The target was the peptidoglycan-associated protein from Alphaproteobacteria.

Target sequence: MVIGAVLLVSACAGKEEPVETTPAPAEEEQPAVEQAPTEGVQVEPEEVGPTPGSQEDLDQTAGALVYFGFDRYDLTADARSVLQSQARWIIDNNASVTIEGHCDERGTREYNLALGDRRATAVKNYLVALGVSASQIRTVSYGKERPAVSGSGESVWAQNRRGYTRVE

Starting nanobody sequence: EVQVVESGGGLVQPGGSLRLSCAASGFMVSDEQVYLGWYRQAPGNQHERVAIIAGNGFFLYPDSVKGRFTISRDNAKNTGYLQMNSLKSEDTAVYYCAATIGGYEWEKYWGQGTQVTVSS

In silico complex, binder last:
């Protein structure tokens, strides 16, 4: 039987912005959400979600990956949004993480080691600016030596140009 | 030139309220690459971060002030605020506004500080 156990996350972070002067234009986009319980699902004896503070928890709560443009190490707006969620998660869980910098296949190994280091450093610097202690963050560069996806072409390379936050 | 200037400090009784202001110049508080923060320092202690707000509306508070302090900003006045309610004697400190601005390396620009004293 399905038990109505709901995963409740404390929603004290990130959702509600402090609002002063004027409310933003309200965008009503709430289609009625109807969540039917699934039948035939066994209730697990433990919790349904990932263990708090685990890599799986980070992956589901904030996401562990940010991406970069070709030959770039600056953070995009999408990357900054992910890292804001990571920063909150790291602080709330008092976590220690390693930021892995990665590149696509183009260029020398030495060039990509340096580029990966700059990517990991950009991520660390931003997390520290958001309030994560520098002692909670290590960096490493793997250059092009650990592709997430094998092959060539922009669809592959875009997935390899990344910063990955690994929970220690 | 990037500057922030705090105001609004003073003496208040326990349980009282106070609103600090942080007037910004040389940058826009609504910029996505800007974070305003409030910090405090009591004698003999290190700086404690009490709130931050980002240009996109992201915010954080430590547990010591959560529920009592609220950071906000007014983009039209280019000013940040810290509303402090239910003040306790432990909140007595010099309060600083700081702007953190950057892209790859982040620079912090501090105000001069404003004294908040919670005392009967």
């Amino acid at each position: 039987m399905v038990i109505g156990a709901v995963l409740l996350v404390s929603a004290c972070a990130g959702k509600e912005e402090p609002v002063e002067t004027t409310p933003a234009p309200a965008e009503e986009e709430q289609p009625a959400v109807e969540q039917a319980p699934t039948e035939g699902v066994q209730v697990e004896p433990e919790e349904v979600g990932p263990t708090p503070g685990s890599q799986e928890d980070l992956d589901q709560t904030a996401g562990a990956l940010v991406y970069f443009g070709f030959d770039r190490y600056d953070l995009t707006a999408d990357a900054r949004s992910v890292l804001q969620s990571q920063a909150r998660w790291i602080i709330d869980n008092n976590a220690s993480v390693t930021i892995e910098g990665h590149c696509d296949e183009r260029g020398t190994r030495e060039y990509n080691l340096a580029l990966g280091d700059r990517r990991a450093t950009a991520v660390k610097n931003y997390l520290v600016a958001l309030g994560v202690s520098a002692s909670q963050i290590r960096t490493v560069s793997y250059g092009k030596e650990r592709p997430a996806v094998s092959g060539s072409g922009e669809s592959v390379w875009a997935q390899n140009r990344r910063g990955y936050t690994r929970v220690e | 030139e990037v500057q922030v200037v705090e105001s609004g400090g003073g003496l208040v009784q326990p349980g009282g309220s106070l609103r600090l202001s942080c007037a910004a110049s040389g940058f826009m508080v609504s910029d996505e690459q800007v974070y305003l923060g409030w910090y405090r320092q009591a004698p003999g202690n290190q700086h404690e971060r009490v709130a931050i707000i980002a240009g996109n509306g992201f915010f954080l508070y430590p547990d010591s002030v959560k529920g009592r302090f609220t950071i906000s900003r007014d983009n039209a006045k280019n000013t940040g605020y810290l509303q402090m309610n239910s003040l306790k004697s432990e909140d007595t400190a010099v309060y600083y506004c700081a702007a953190t601005i950057g892209g790859y390396e982040w620079e912090k620009y501090w105000g001069q500080g404003t004294q908040v004293t919670v005392s009967s």

All structures and binding effects described here were predicted by computation, not measured.

The first design carried L60Q in the binder's CDR2 (residues are numbered sequentially along each chain), where leucine had packed against target R88. The prediction for L60Q: a much worse binder. The variant could not be placed reliably on the target, possibly because a polar amide was a poor partner for the aliphatic stem of R88. The starting nanobody remained the parent sequence.

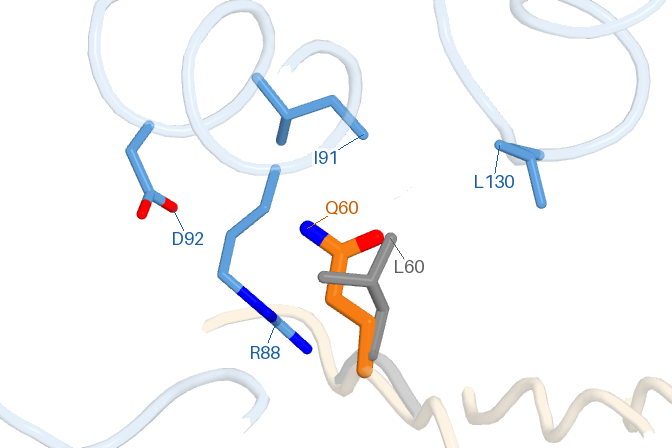
L60Q is overlaid on the parent pose, with the old side chain in gray, the new one in orange and target R88, I91, D92 and L130 in blue. These views use one predicted model apiece and draw its polar contacts as dashes; the text goes by what most predictions agree on, which may be fewer bonds.

W106F reduced the size of a CDR3 aromatic residue that had rested on the target helix bearing N125, Y126 and A129. The edit amounted to a large loss for predicted binding and was dropped. No dependable pose emerged, which suggested that the broad indole of tryptophan helped to seat the loop on this helix.

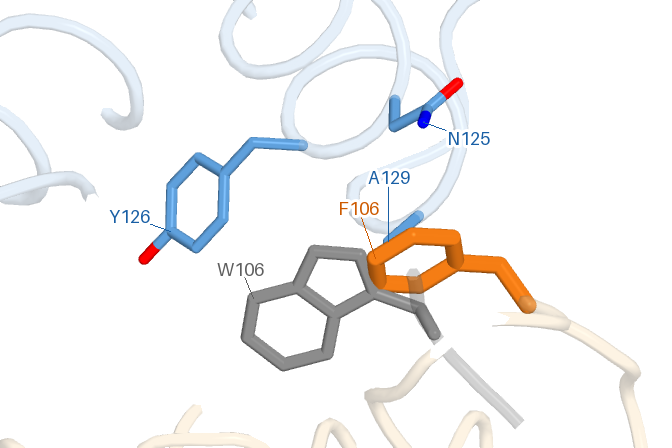
W106F is shown with target N125, Y126 and A129.

T100I altered a CDR3 residue that had only grazed target A129. As a variant of the parent sequence, T100I was predicted to be a stronger binder, and it was carried forward. I100 also only grazed A129, so its direct contacts did not explain the gain, although an accompanying shift in the pose may have contributed.

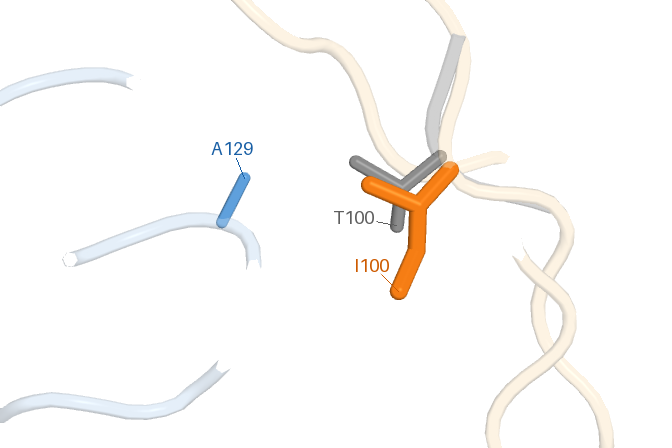
T100I is shown beside target A129.

F58I removed a CDR2 ring that, in the shifted pose, lay against target Q84 and L130. Adding F58I was expected to make binding much weaker, and the parent sequence kept F58. The complex could not be modelled with confidence. Hydrophobicity alone seemed insufficient here, and the branched isoleucine may have fitted poorly where a flat ring had sat.

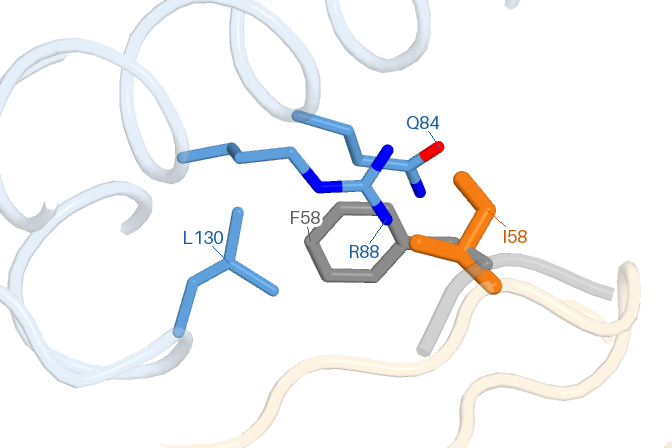
F58I is overlaid on the parent pose near target Q84, R88 and L130.

The next design combined Q33L in CDR1 with F59T in CDR2. Q33 had made no consistent target contact, while F59 had formed a backbone hydrogen bond with target R88. The pair was predicted to leave the nanobody better able to bind, and both edits entered the parent sequence. L33 packed against target R80, and T59 preserved the backbone bond. The added packing was a plausible source of the gain, but neither edit was examined alone.

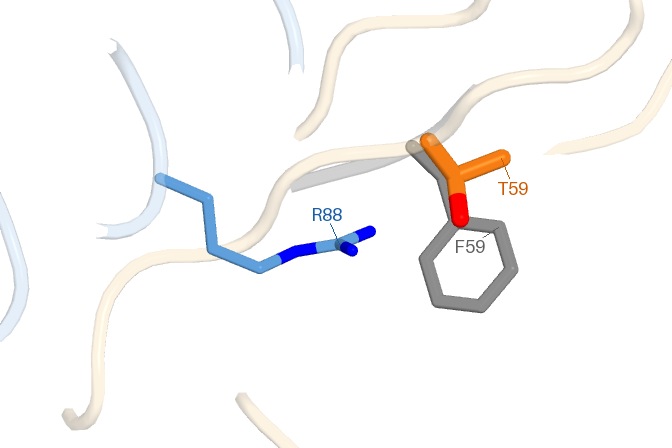
F59T is shown with target R88.

L60F placed an aromatic ring at the CDR2 position whose leucine now contacted both R88 and I91 of the target. The computed result: a far worse binder, which was set aside. No reliable pose was obtained. Together with L60Q, this suggested that the site required the size and shape of leucine as well as its nonpolar character.

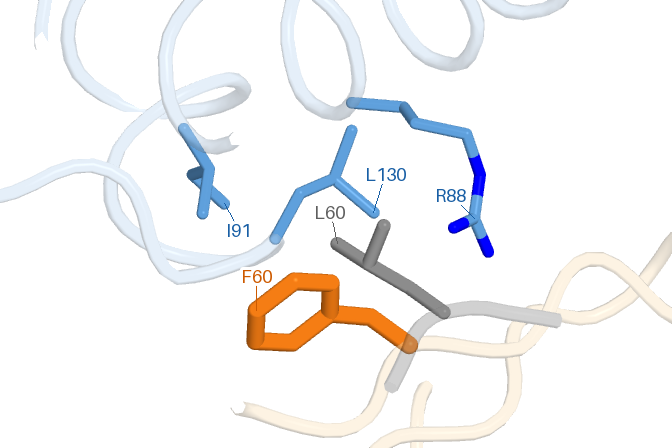
L60F is shown with target R88, I91 and L130.

Y35I replaced a CDR1 tyrosine that had hydrogen-bonded to target Q84 and Y126 and packed against Y126 and L130. The edit represented a large gain for predicted binding and joined the parent sequence. I35 gave up the hydrogen bonds and lay against target A129 and L130, while binder I52 lost its packing on L130. A compact aliphatic side chain probably matched this nonpolar patch better than tyrosine, whose hydrogen bonds may not have repaid the cost of removing its hydroxyl from water.

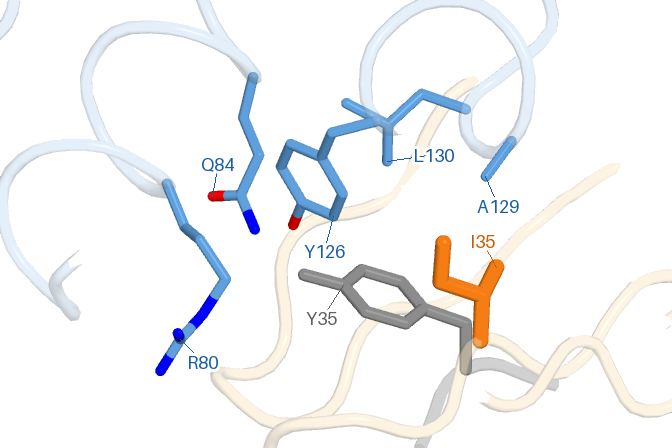
Y35I is shown among target R80, Q84, Y126, A129 and L130.

Y104W and W106F were introduced together in CDR3. Y104 had packed against target Y73, R118, T121 and A122 and made a backbone hydrogen bond to N125, while W106 had covered N125, Y126 and A129. Relative to the parent sequence, this design was modelled as a much weaker binder and was not retained. W104 lost R118 but kept the other contacts, F106 reached the same residues as W106, and binder I100 settled against A129. The earlier W106F result made the smaller ring a likely contributor, but the effect of Y104W could not be separated.

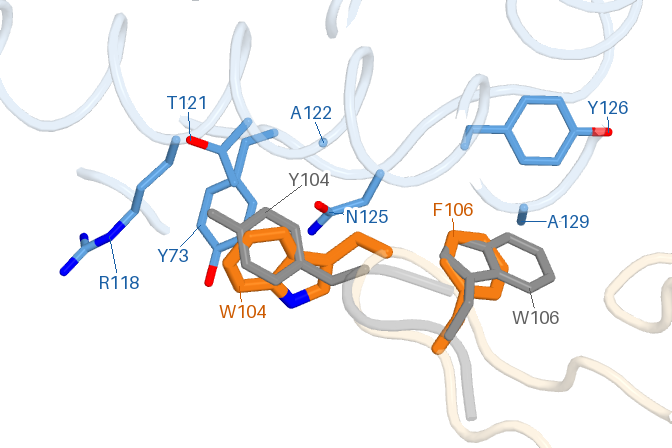
Y104W and W106F are shown with target Y73, R118, T121, A122, N125, Y126 and A129.

Another design paired I35L in CDR1 with N56L in CDR2. I35 had contacted target A129 and L130, and N56 had hydrogen-bonded to target Q84. Adding both edits was expected to weaken binding, so neither was kept. L35 retained the packing and extended it to Y126, whereas L56 had no stable target partner. Loss of the Q84 bond offered one explanation, although the altered branching at position 35 may also have mattered.

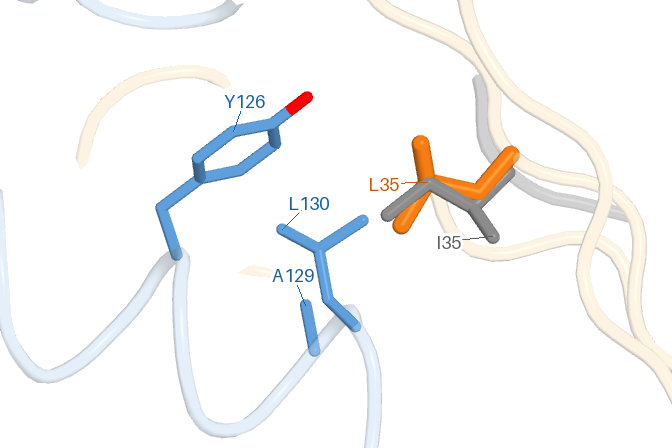
I35L is shown with target Y126, A129 and L130.

L33F enlarged the CDR1 residue lying against target R80. The edit was predicted to leave the nanobody about as able to bind as before, and L33 stayed in the parent sequence. F33 also packed against R80, suggesting that this contact accepted either an aliphatic or an aromatic surface and gained little from extra bulk.

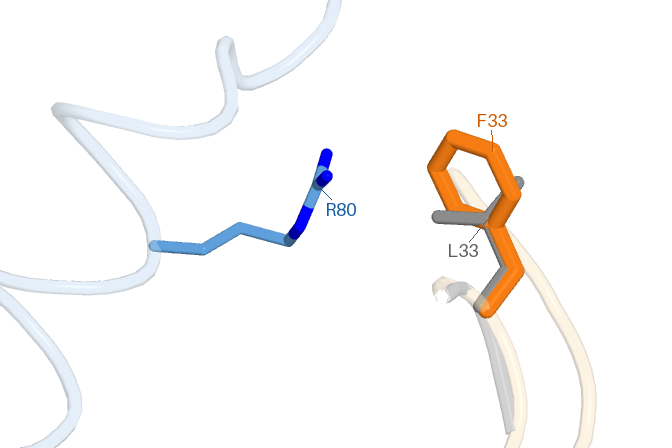
L33F is shown beside target R80.

F58T put a small polar residue in place of the CDR2 ring, which by then spanned target Q84, R88 and L130. The modelled outcome: a worse binder, leaving the parent sequence unchanged. T58 packed against Q84 and hydrogen-bonded to it, and binder A54 also came into contact with Q84. These interactions apparently did not compensate for the packing that position 58 lost on R88 and L130.

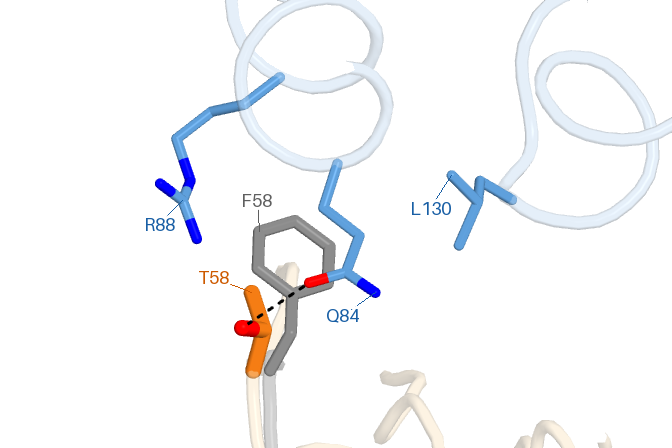
F58T is shown with target Q84, R88 and L130.

I52W added bulk at a CDR2 position that had only marginal contact with target L130. The edit was a loss for predicted binding and was discarded. W52 packed against target L130 and G131, so the contacts alone did not account for the decline. The large indole may have crowded neighboring interface residues.

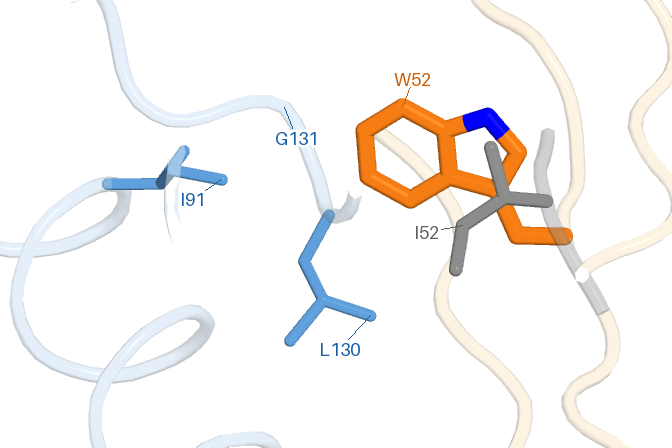
I52W is shown with target I91, L130 and G131.

F58N exchanged the ring resting on target Q84, R88 and L130 for a short amide. As a variant of the parent sequence, F58N was computed to be a weaker binder and was not adopted. Like threonine, N58 made both packing contact and a hydrogen bond with Q84. Elsewhere, binder I52, A54 and L60 gained contacts with target L130, Q84 and A87, respectively. Even this additional packing did not appear to replace the reach of phenylalanine.

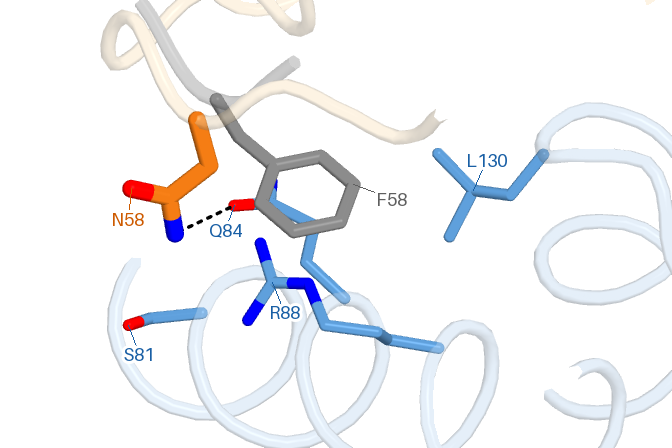
F58N is shown with target S81, Q84, R88 and L130.

F58T was then combined with the adjacent edit T59E. F58 had contacted target Q84, R88 and L130, and T59 had made the backbone hydrogen bond to R88. Adding the pair was expected to make binding weaker, and both edits were dropped. T58 again packed against and hydrogen-bonded to Q84, binder A54 again met Q84, and E59 kept the backbone bond without forming a salt bridge to R88. The resemblance to F58T alone pointed to the missing ring as the likely cause.

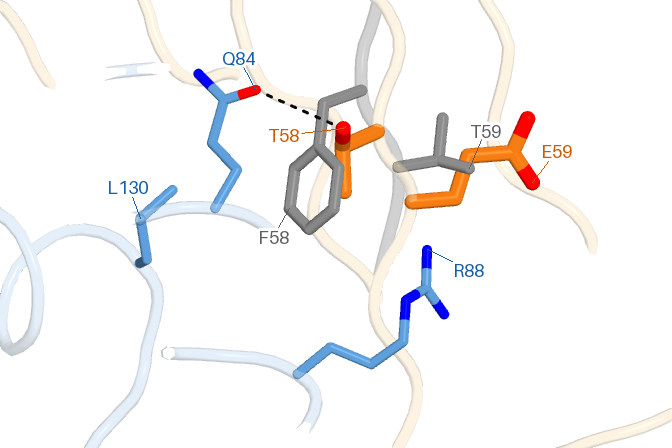
F58T and T59E are shown with target Q84, R88 and L130.

E105D shortened an acidic CDR3 residue that had only brushed target N125. The edit was predicted to leave the nanobody about equally able to bind, and the parent sequence retained E105. D105 was similarly peripheral to N125, consistent with side-chain length mattering little here when the charge was preserved.

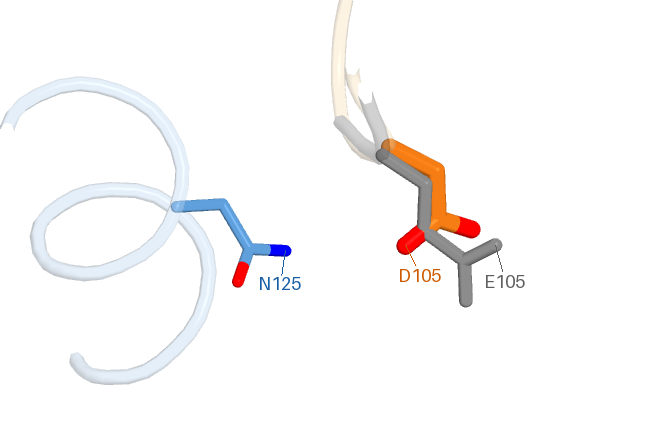
E105D is shown beside target N125.

N56D in CDR2 was paired with Y104K in CDR3. N56 had hydrogen-bonded to target Q84, and Y104 had sat against target Y73, R118, T121 and A122 with a backbone bond to N125. The prediction for the pair: a worse binder, which was not carried forward. D56 kept the Q84 bond, but K104 made only glancing contact with Y73 and N125. The pose shifted, and binder I100 packed against A129. Loss of the tyrosine's packing was the more evident explanation, although a cost from the new charge at position 56 could not be excluded.

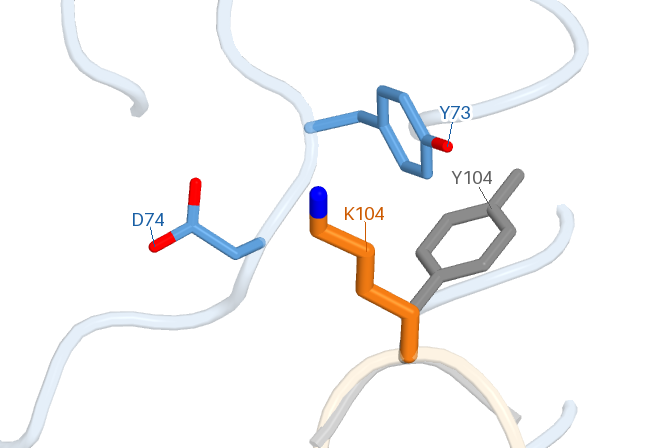
Y104K is shown near target Y73 and D74, with the parent binder overlaid on the new pose.

I100L changed the branching of the CDR3 residue that lightly touched target A129. The edit was essentially neutral for predicted binding, and I100 was kept. L100 packed against A129 and binder I35 gained contact with target Y126, but these closer contacts brought no evident benefit.

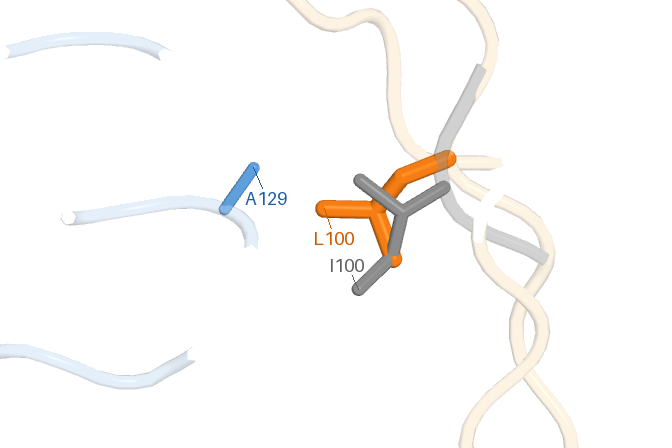
I100L is shown beside target A129.

The best design overall carried Q33L, Y35I, F59T and T100I. It was predicted to bind far better than the starting nanobody, and its interface was modelled with confidence.

Final sequence: EVQVVESGGGLVQPGGSLRLSCAASGFMVSDELVILGWYRQAPGNQHERVAIIAGNGFTLYPDSVKGRFTISRDNAKNTGYLQMNSLKSEDTAVYYCAAIIGGYEWEKYWGQGTQVTVSS

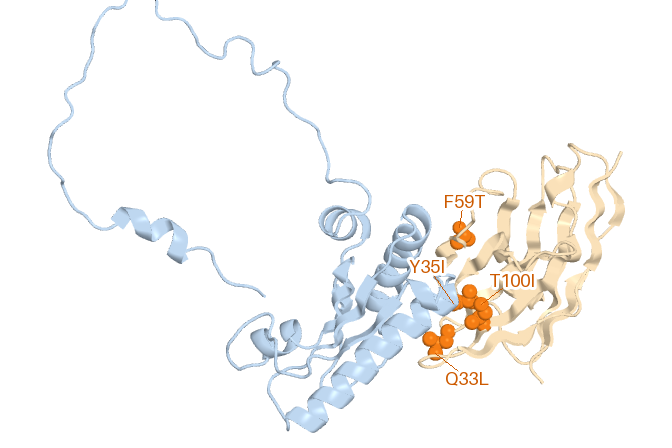
The final complex is shown with the target in pale blue, the binder in pale orange and the side chains changed by Q33L, Y35I, F59T and T100I as orange spheres.

Overall, the predictions favored a binder that covered the target's helices with closely fitted nonpolar side chains. Aromatic residues were preferred at binder F58, across target Q84, R88 and L130; at Y104, against Y73, R118, T121 and A122; and at W106, over N125, Y126 and A129. The evidence for Y104 came only from paired edits. Aliphatic residues were preferred at binder I35, on target A129 and L130, and at L60, on R88 and I91. Position 100 favored isoleucine over threonine and accepted leucine, while position 33 accepted leucine or phenylalanine against target R80.

Around this packing, the favored design had a salt bridge from binder E32 to target R80, a hydrogen bond from N56 to Q84, and a backbone bond from position 59 to R88 that persisted with different side chains. In the binder framework, R49 rested on target G131, and D63 lay near the like-charged target D92, a possible repulsion that was not examined. The predictions disfavored glutamine or phenylalanine at binder position 60, loss of the ring at 58, a smaller ring at 106, tyrosine at 35 and tryptophan at 52. Added hydrogen bonds or bulk did not appear to substitute for a side chain of the appropriate shape.